Mutating a nanobody against a phage integrase

The target is a phage integrase from Pseudomonadota.

Target sequence: MALSYVKVRAAQPEIKVYKLADDEGMVLLVHPNGSKYWRLRYRFGGKEKILALGKYSEVSLADARARRDEARKLLAIWKVAPKYFPIMNS

Starting nanobody, numbered sequentially rather than by an antibody scheme: EVQLVESGGGLVQPGRSLTLSCAASGFTFRKYHMGWYRQAPGKQRELVATITKRVKFYADSVKGRFTISRDNAKNSIYLQMNSLRPEDTALYYCAAGSSRRLGYYEYWGQGTQVTVSS

In silico complex, binder last:
């Protein structure tokens, strides 16, 4: 289930770090110290990896989703980059 | 005329730091994705870091050690390289690509040499 502004704002720290899922691989990581971080889970080379998208509330839910979308485009390019990047002469 | 001019390369010992700079002119800087690429002798050119309006992304080999940044007022990008290793030795290129042609970098600098040797 996708996050809402209310859920993000209301998320409270717990003894352990926990994650709240949004769509398309994005999560909100809630740290015991009260900090909240946007993360994108992705796979590369058969391994699961994490891309940091920023800290709430400096980065809003809407901004985090925009960063996710741009990051997913870049990751698609990265997956093909060694094969398909044009060779550019200087 | 489009120009990308890299600077800041040099010879350093392992574990040391360098900051690379790239000054751009001749296009609407803020509308372009920018990147740092590197090429070691006998290897293919590889993406090191890229920066867009919203996102930074790093190759796994440099994550945590290198930081890309952008100053739209100065039409410049930077690469702060910390904890340098011999395998970071390469010719480092600045590159620029428009969002219309995802996966292409239309403009390239001449490169600045980074050599990490004990």

Every structure and every effect on binding described here is computed, not measured in an experiment.

Problem 1. The starting nanobody is the first parent sequence, the best design so far. How does it respond to R to V at position 54 and F to M at position 57, both in CDR2?

Solution. The modelled interaction gets weaker, and neither mutation is kept. The binder's R54 forms a salt bridge with target E70 and lies against A66 and R67, while its F57 meets the target's hydrophobic L51, L75 and W78. Valine cannot form that bridge, but the variant has no reliable predicted placement, and neither mutation can be singled out.

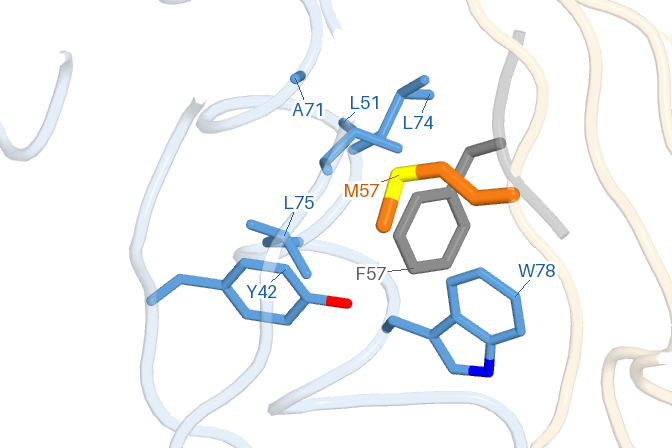
F to M at position 57, with the old side chain gray, the new one orange, and target residues including L51, L75 and W78 blue. Throughout, dashed lines are the polar contacts of just the one model drawn; the text follows the consensus of the predictions, so the two can differ.

Problem 2. What follows from T to A at position 50 with R to V at position 54, both in CDR2?

Solution. The pair is predicted to diminish binding and is dropped. The binder's T50 rests against target L74. The smaller alanine may loosen that contact, in addition to the loss of arginine's charge.

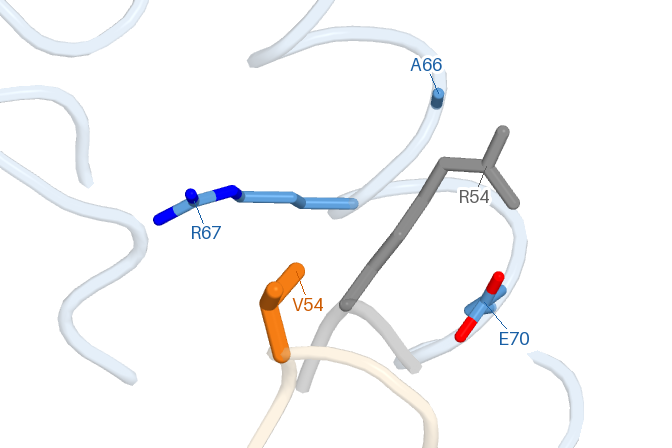
R to V at position 54, overlaid on the parent's pose beside target A66, R67 and E70.

Problem 3. What does L to P at position 102, in CDR3, do?

Solution. It is predicted to be harmful, so leucine stays. The binder's L102 lies against target K73 and I77. Proline has less reach and restricts the backbone, so it may cost that packing or bend the loop, though its placement is uncertain.

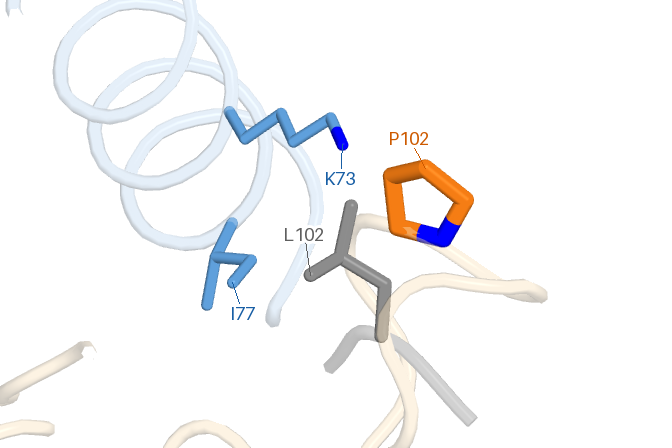
L to P at position 102, with target K73 and I77.

Problem 4. How does T to S at position 52, in CDR2, fare?

Solution. It is predicted to be harmless but offers no clear gain, and the parent sequence stands. Serine retains the hydroxyl, the hydrogen bond to target E70 and the contact with L74. The nanobody shifts: its H33 reaches target L74 and I77, and its Y37 reaches A81, while its R54 loses packing against A66 and E70, and its L102 leaves K73. These changes plausibly cancel.

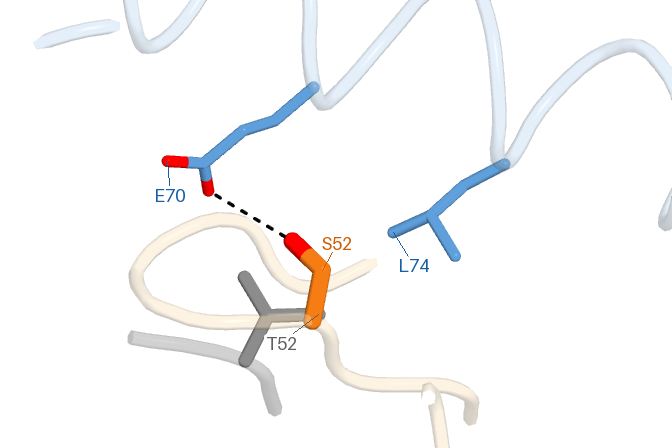
T to S at position 52, with target E70 and L74.

Problem 5. What if R to V at position 54 accompanies G to D at position 103, in CDR3?

Solution. The variant underperforms in silico and is set aside. The binder's G103 only grazes target I77 and F85. Aspartate may be unwelcome beside these hydrophobic residues, but losing the salt bridge from position 54 could explain the result by itself.

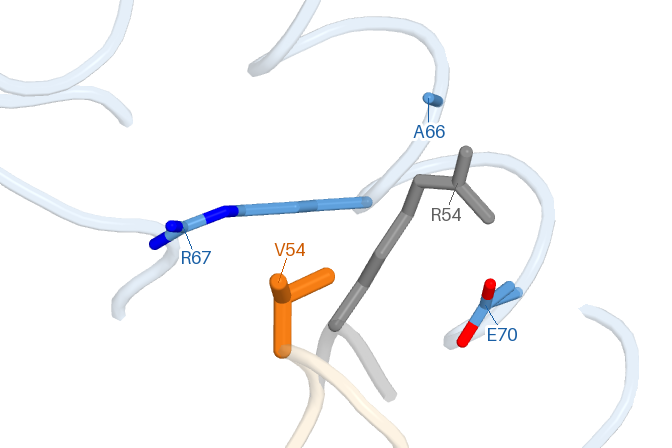
R to V at position 54, superimposed on the parent's pose near target A66, R67 and E70.

Problem 6. What comes of R to V at position 54 plus K to T at position 56, in CDR2?

Solution. Together they are expected to reduce affinity, and both are discarded. The binder's K56 makes only marginal contact with target L51. Every variant carrying V54 has fallen behind, whatever its other mutation, which suggests that removing arginine is the shared cost.

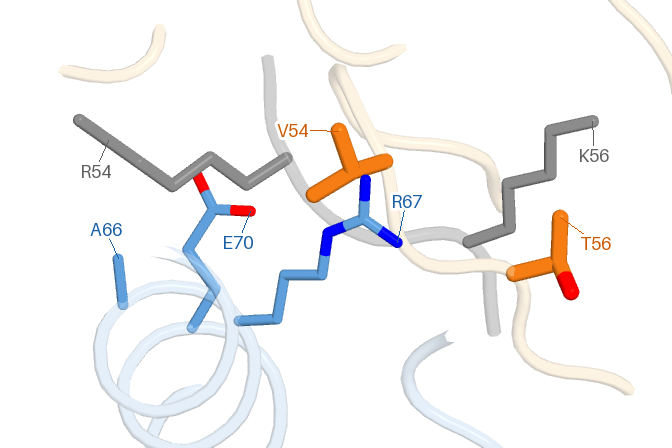
R to V at position 54 and K to T at position 56, with target A66, R67 and E70.

Problem 7. How do F to L at position 57 and G to N at position 103 affect the design?

Solution. Predicted binding diminishes, leaving the parent sequence in place. Leucine remains hydrophobic but may fit target L51, L75 and W78 less well than the ring does. Asparagine may also restrict a CDR3 shape that glycine allows. Without a dependable structure, either remains possible.

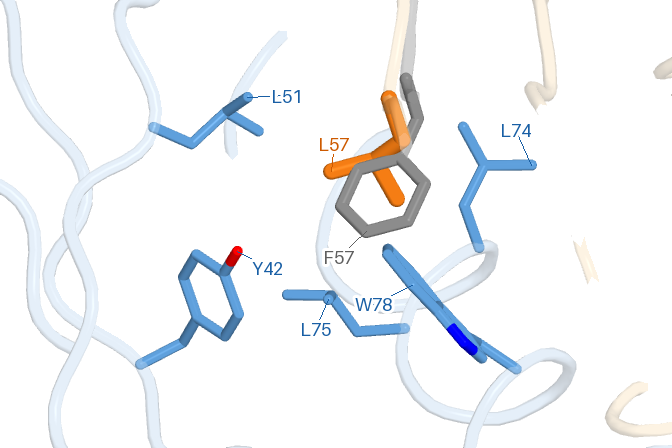
F to L at position 57, with target Y42, L51, L74, L75 and W78.

Problem 8. What is the effect of L to P at position 102 with G to D at position 103?

Solution. The modelled interaction weakens, and the pair is not retained. Replacing the leucine that meets target K73 and I77 with proline is already unfavorable alone, so this says little about aspartate.

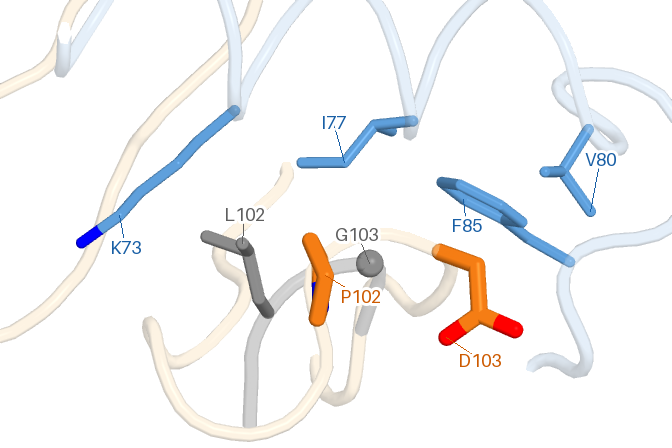
L to P at position 102 and G to D at position 103, with target K73, I77, V80 and F85.

Problem 9. What happens with R to E at position 54 and V to K at position 55, in CDR2?

Solution. The combination is predicted to be very harmful and is rejected. Glutamate puts a negative charge where arginine pairs with target E70. The binder's V55 nestles against target R67, A71 and L74, where lysine would bring extra length and a positive charge near R67. Repulsion at both positions could explain the large drop, though the new contacts are unresolved.

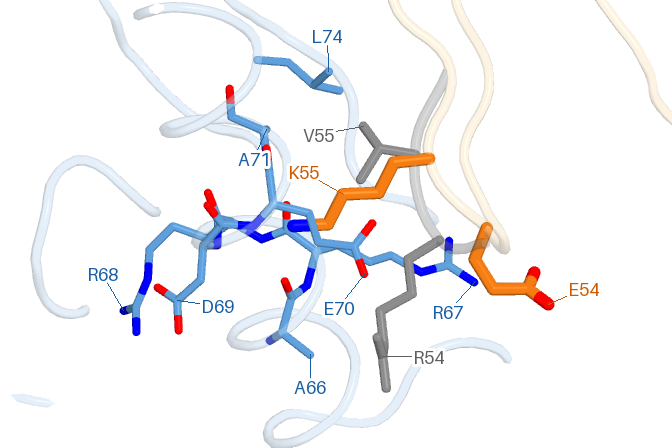
R to E at position 54 and V to K at position 55, overlaid on the parent's pose near target R67, E70, A71 and L74.

Problem 10. How does a variant with G to L at position 103 and Y to I at position 104, in CDR3, compare?

Solution. It underperforms in silico and goes no further. The binder's G103 only brushes the target and its Y104 has no consistent contact, so the parent's contacts do not explain the result. Crowding or an altered loop shape might.

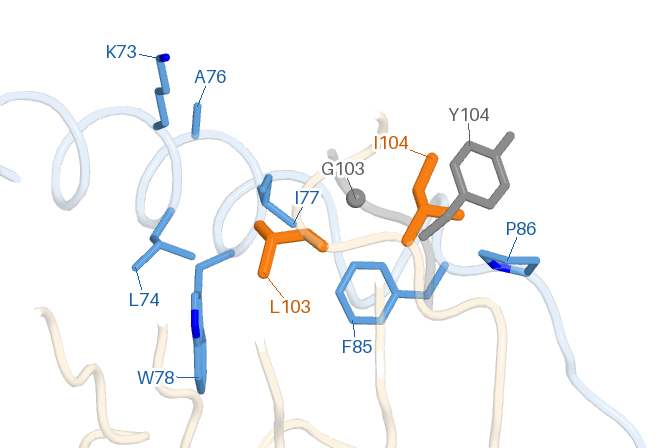
G to L at position 103 and Y to I at position 104, superimposed on the parent's pose near target I77, F85 and P86.

Problem 11. What do V to S at position 55 and A to F at position 59, both in CDR2, bring?

Solution. Expected affinity falls, so the parent sequence is unchanged. Polar serine probably covers target A71 and L74 less well than valine. The binder's A59 already touches target W78, which may leave little room for a ring.

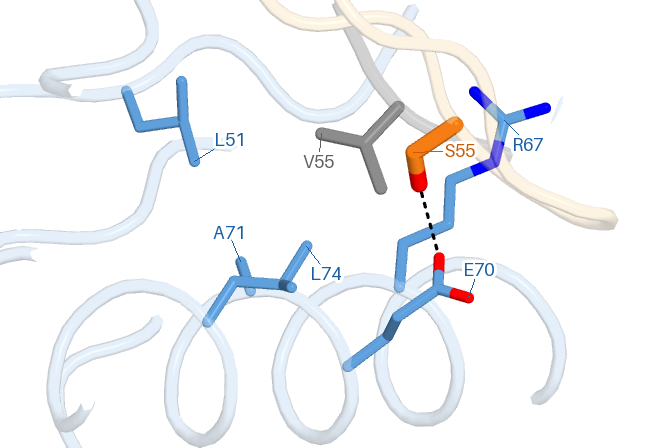
V to S at position 55, with target L51, R67, E70, A71 and L74.

Problem 12. What does R to D at position 54 do alone?

Solution. It is predicted to diminish binding, and arginine stays. Aspartate is short and negative, so it would likely give up packing against target A66 and R67 and could repel E70. This single mutation shows that position 54 matters in its own right.

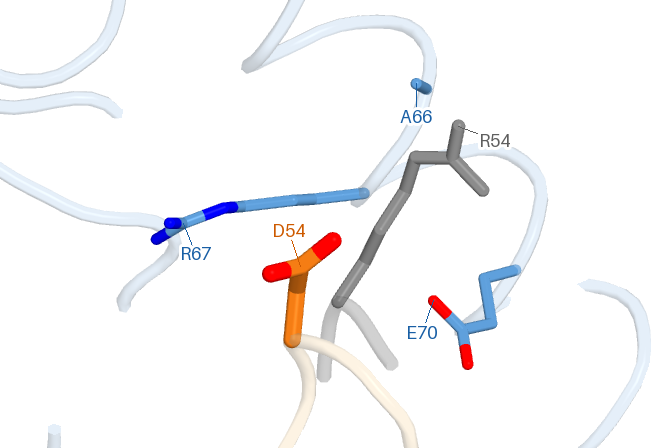
R to D at position 54, with target A66, R67 and E70.

Problem 13. What results from combining T to S at position 52 with F to M at position 57?

Solution. The modelled interaction gets stronger, and this variant becomes the parent sequence. The binder's S52 preserves the hydrogen bond to target E70. Its M57 keeps target L75 and W78, leaves L51 and reaches Y42 and L74. As the nanobody shifts, its T50 gains a hydrogen bond to target W78 and its H33 meets I77, although its R54 leaves A66 and approaches the like charge of R67.

Serine alone made little difference, so flexible methionine probably helps by adapting to this hydrophobic patch, perhaps only in partnership with S52. It was not enough for a gain alongside V54.

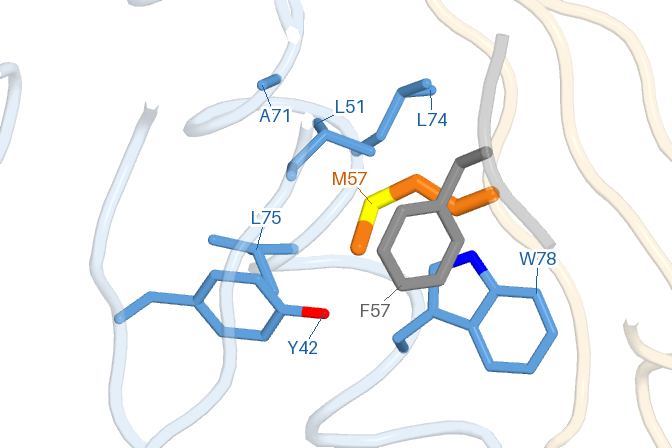
F to M at position 57, with target Y42, L51, L74, L75 and W78.

Problem 14. How does this parent respond to T to W at position 50, in CDR2, and Y to M at position 105, in CDR3?

Solution. Predicted binding falls sharply, and neither mutation is adopted. The binder's T50 sits against target L74 and W78, hydrogen bonding to the latter, and tryptophan is probably too bulky there. Methionine also removes the ring of Y105, which now rests on target I77. The variant cannot be placed reliably, and the two effects cannot be separated.

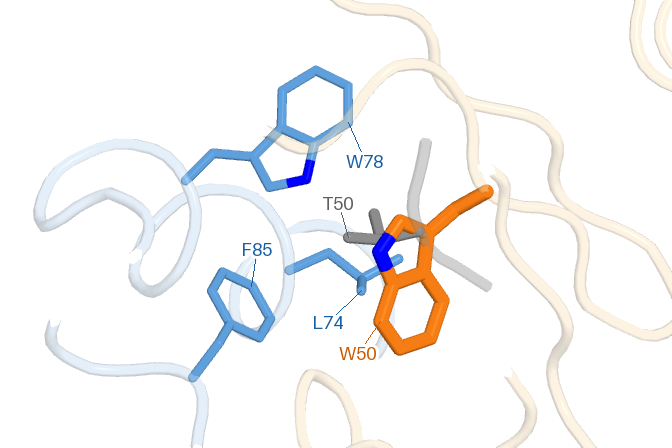
T to W at position 50, with target L74, W78 and F85.

Problem 15. What about I to V at position 51, in CDR2, with G to F at position 97, in CDR3?

Solution. This variant outperforms the parent sequence in silico and replaces it. Position 51 only skims target L74 with either side chain. Glycine at 97 has no lasting contact, whereas F97 lies against target I77. The binder's Y105 moves off I77 to meet P86, and its Y104 reaches target Y84. Broader hydrophobic coverage is a plausible cause, though neither mutation is tested alone.

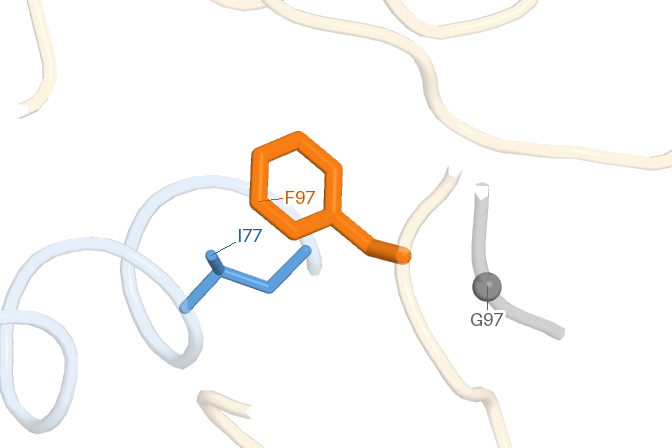
G to F at position 97, with target I77.

Problem 16. What is the effect of Y to F at position 105?

Solution. It is predicted to boost binding greatly and is kept. The binder's Y105 contacts target F85 and P86, and F105 adds A81 and Y84. Framework Y37 also gains target F85 and P86, and L102 gains K73, while the binder's W108 loses M88. Only a hydroxyl is removed, which suggests that the ring settles into this nonpolar patch more easily with no polar group to bury.

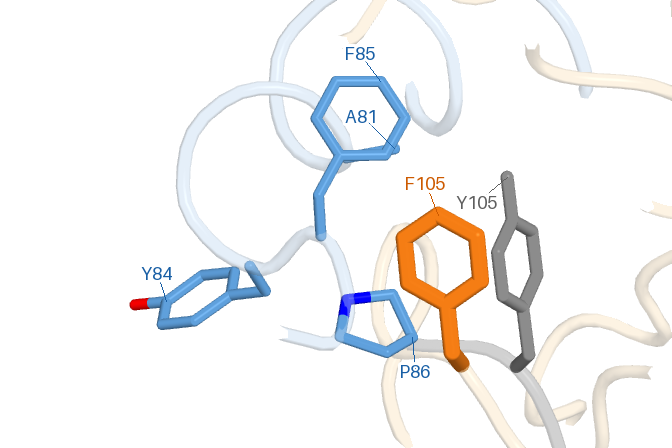
Y to F at position 105, with target A81, Y84, F85 and P86.

The best design overall carries V51, S52, M57, F97 and F105. It far outperforms the starting nanobody in silico, and its interface is predicted with confidence.

Final sequence: EVQLVESGGGLVQPGRSLTLSCAASGFTFRKYHMGWYRQAPGKQRELVATVSKRVKMYADSVKGRFTISRDNAKNSIYLQMNSLRPEDTALYYCAAFSSRRLGYFEYWGQGTQVTVSS

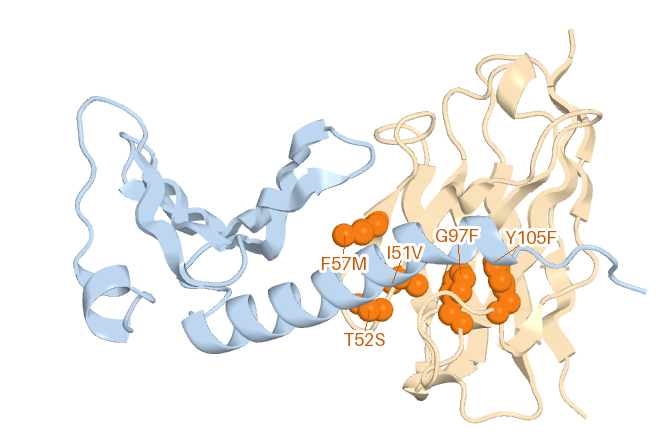
The whole final complex, with the target pale blue, the binder pale orange and the side chains that differ from the start as orange spheres.

Against this target, the predictions favor a largely hydrophobic surface with polar anchors. Target E70 is best served by arginine at binder position 54 and a small hydroxyl side chain at 52. The helical face from A71 to W78 suits compact V55, T50 and A59, with flexible M57 alongside S52. In CDR3, the favored residues are leucine at 102 near target K73, phenylalanine at 97 against I77 and, most clearly, phenylalanine at 105 against A81 and Y84 to P86. The framework contributes too, with Y37, R45, L47 and W108 around target F85 and P86, and D60 forming a salt bridge with K49.

The predictions argue against acidic residues or valine at 54, proline at 102 and a hydroxyl on the ring at 105. Less certainly, because the evidence comes from paired mutations, they also disfavor large rings at 50 or 59, alanine at 50, polar or charged residues at 55, and replacing G103.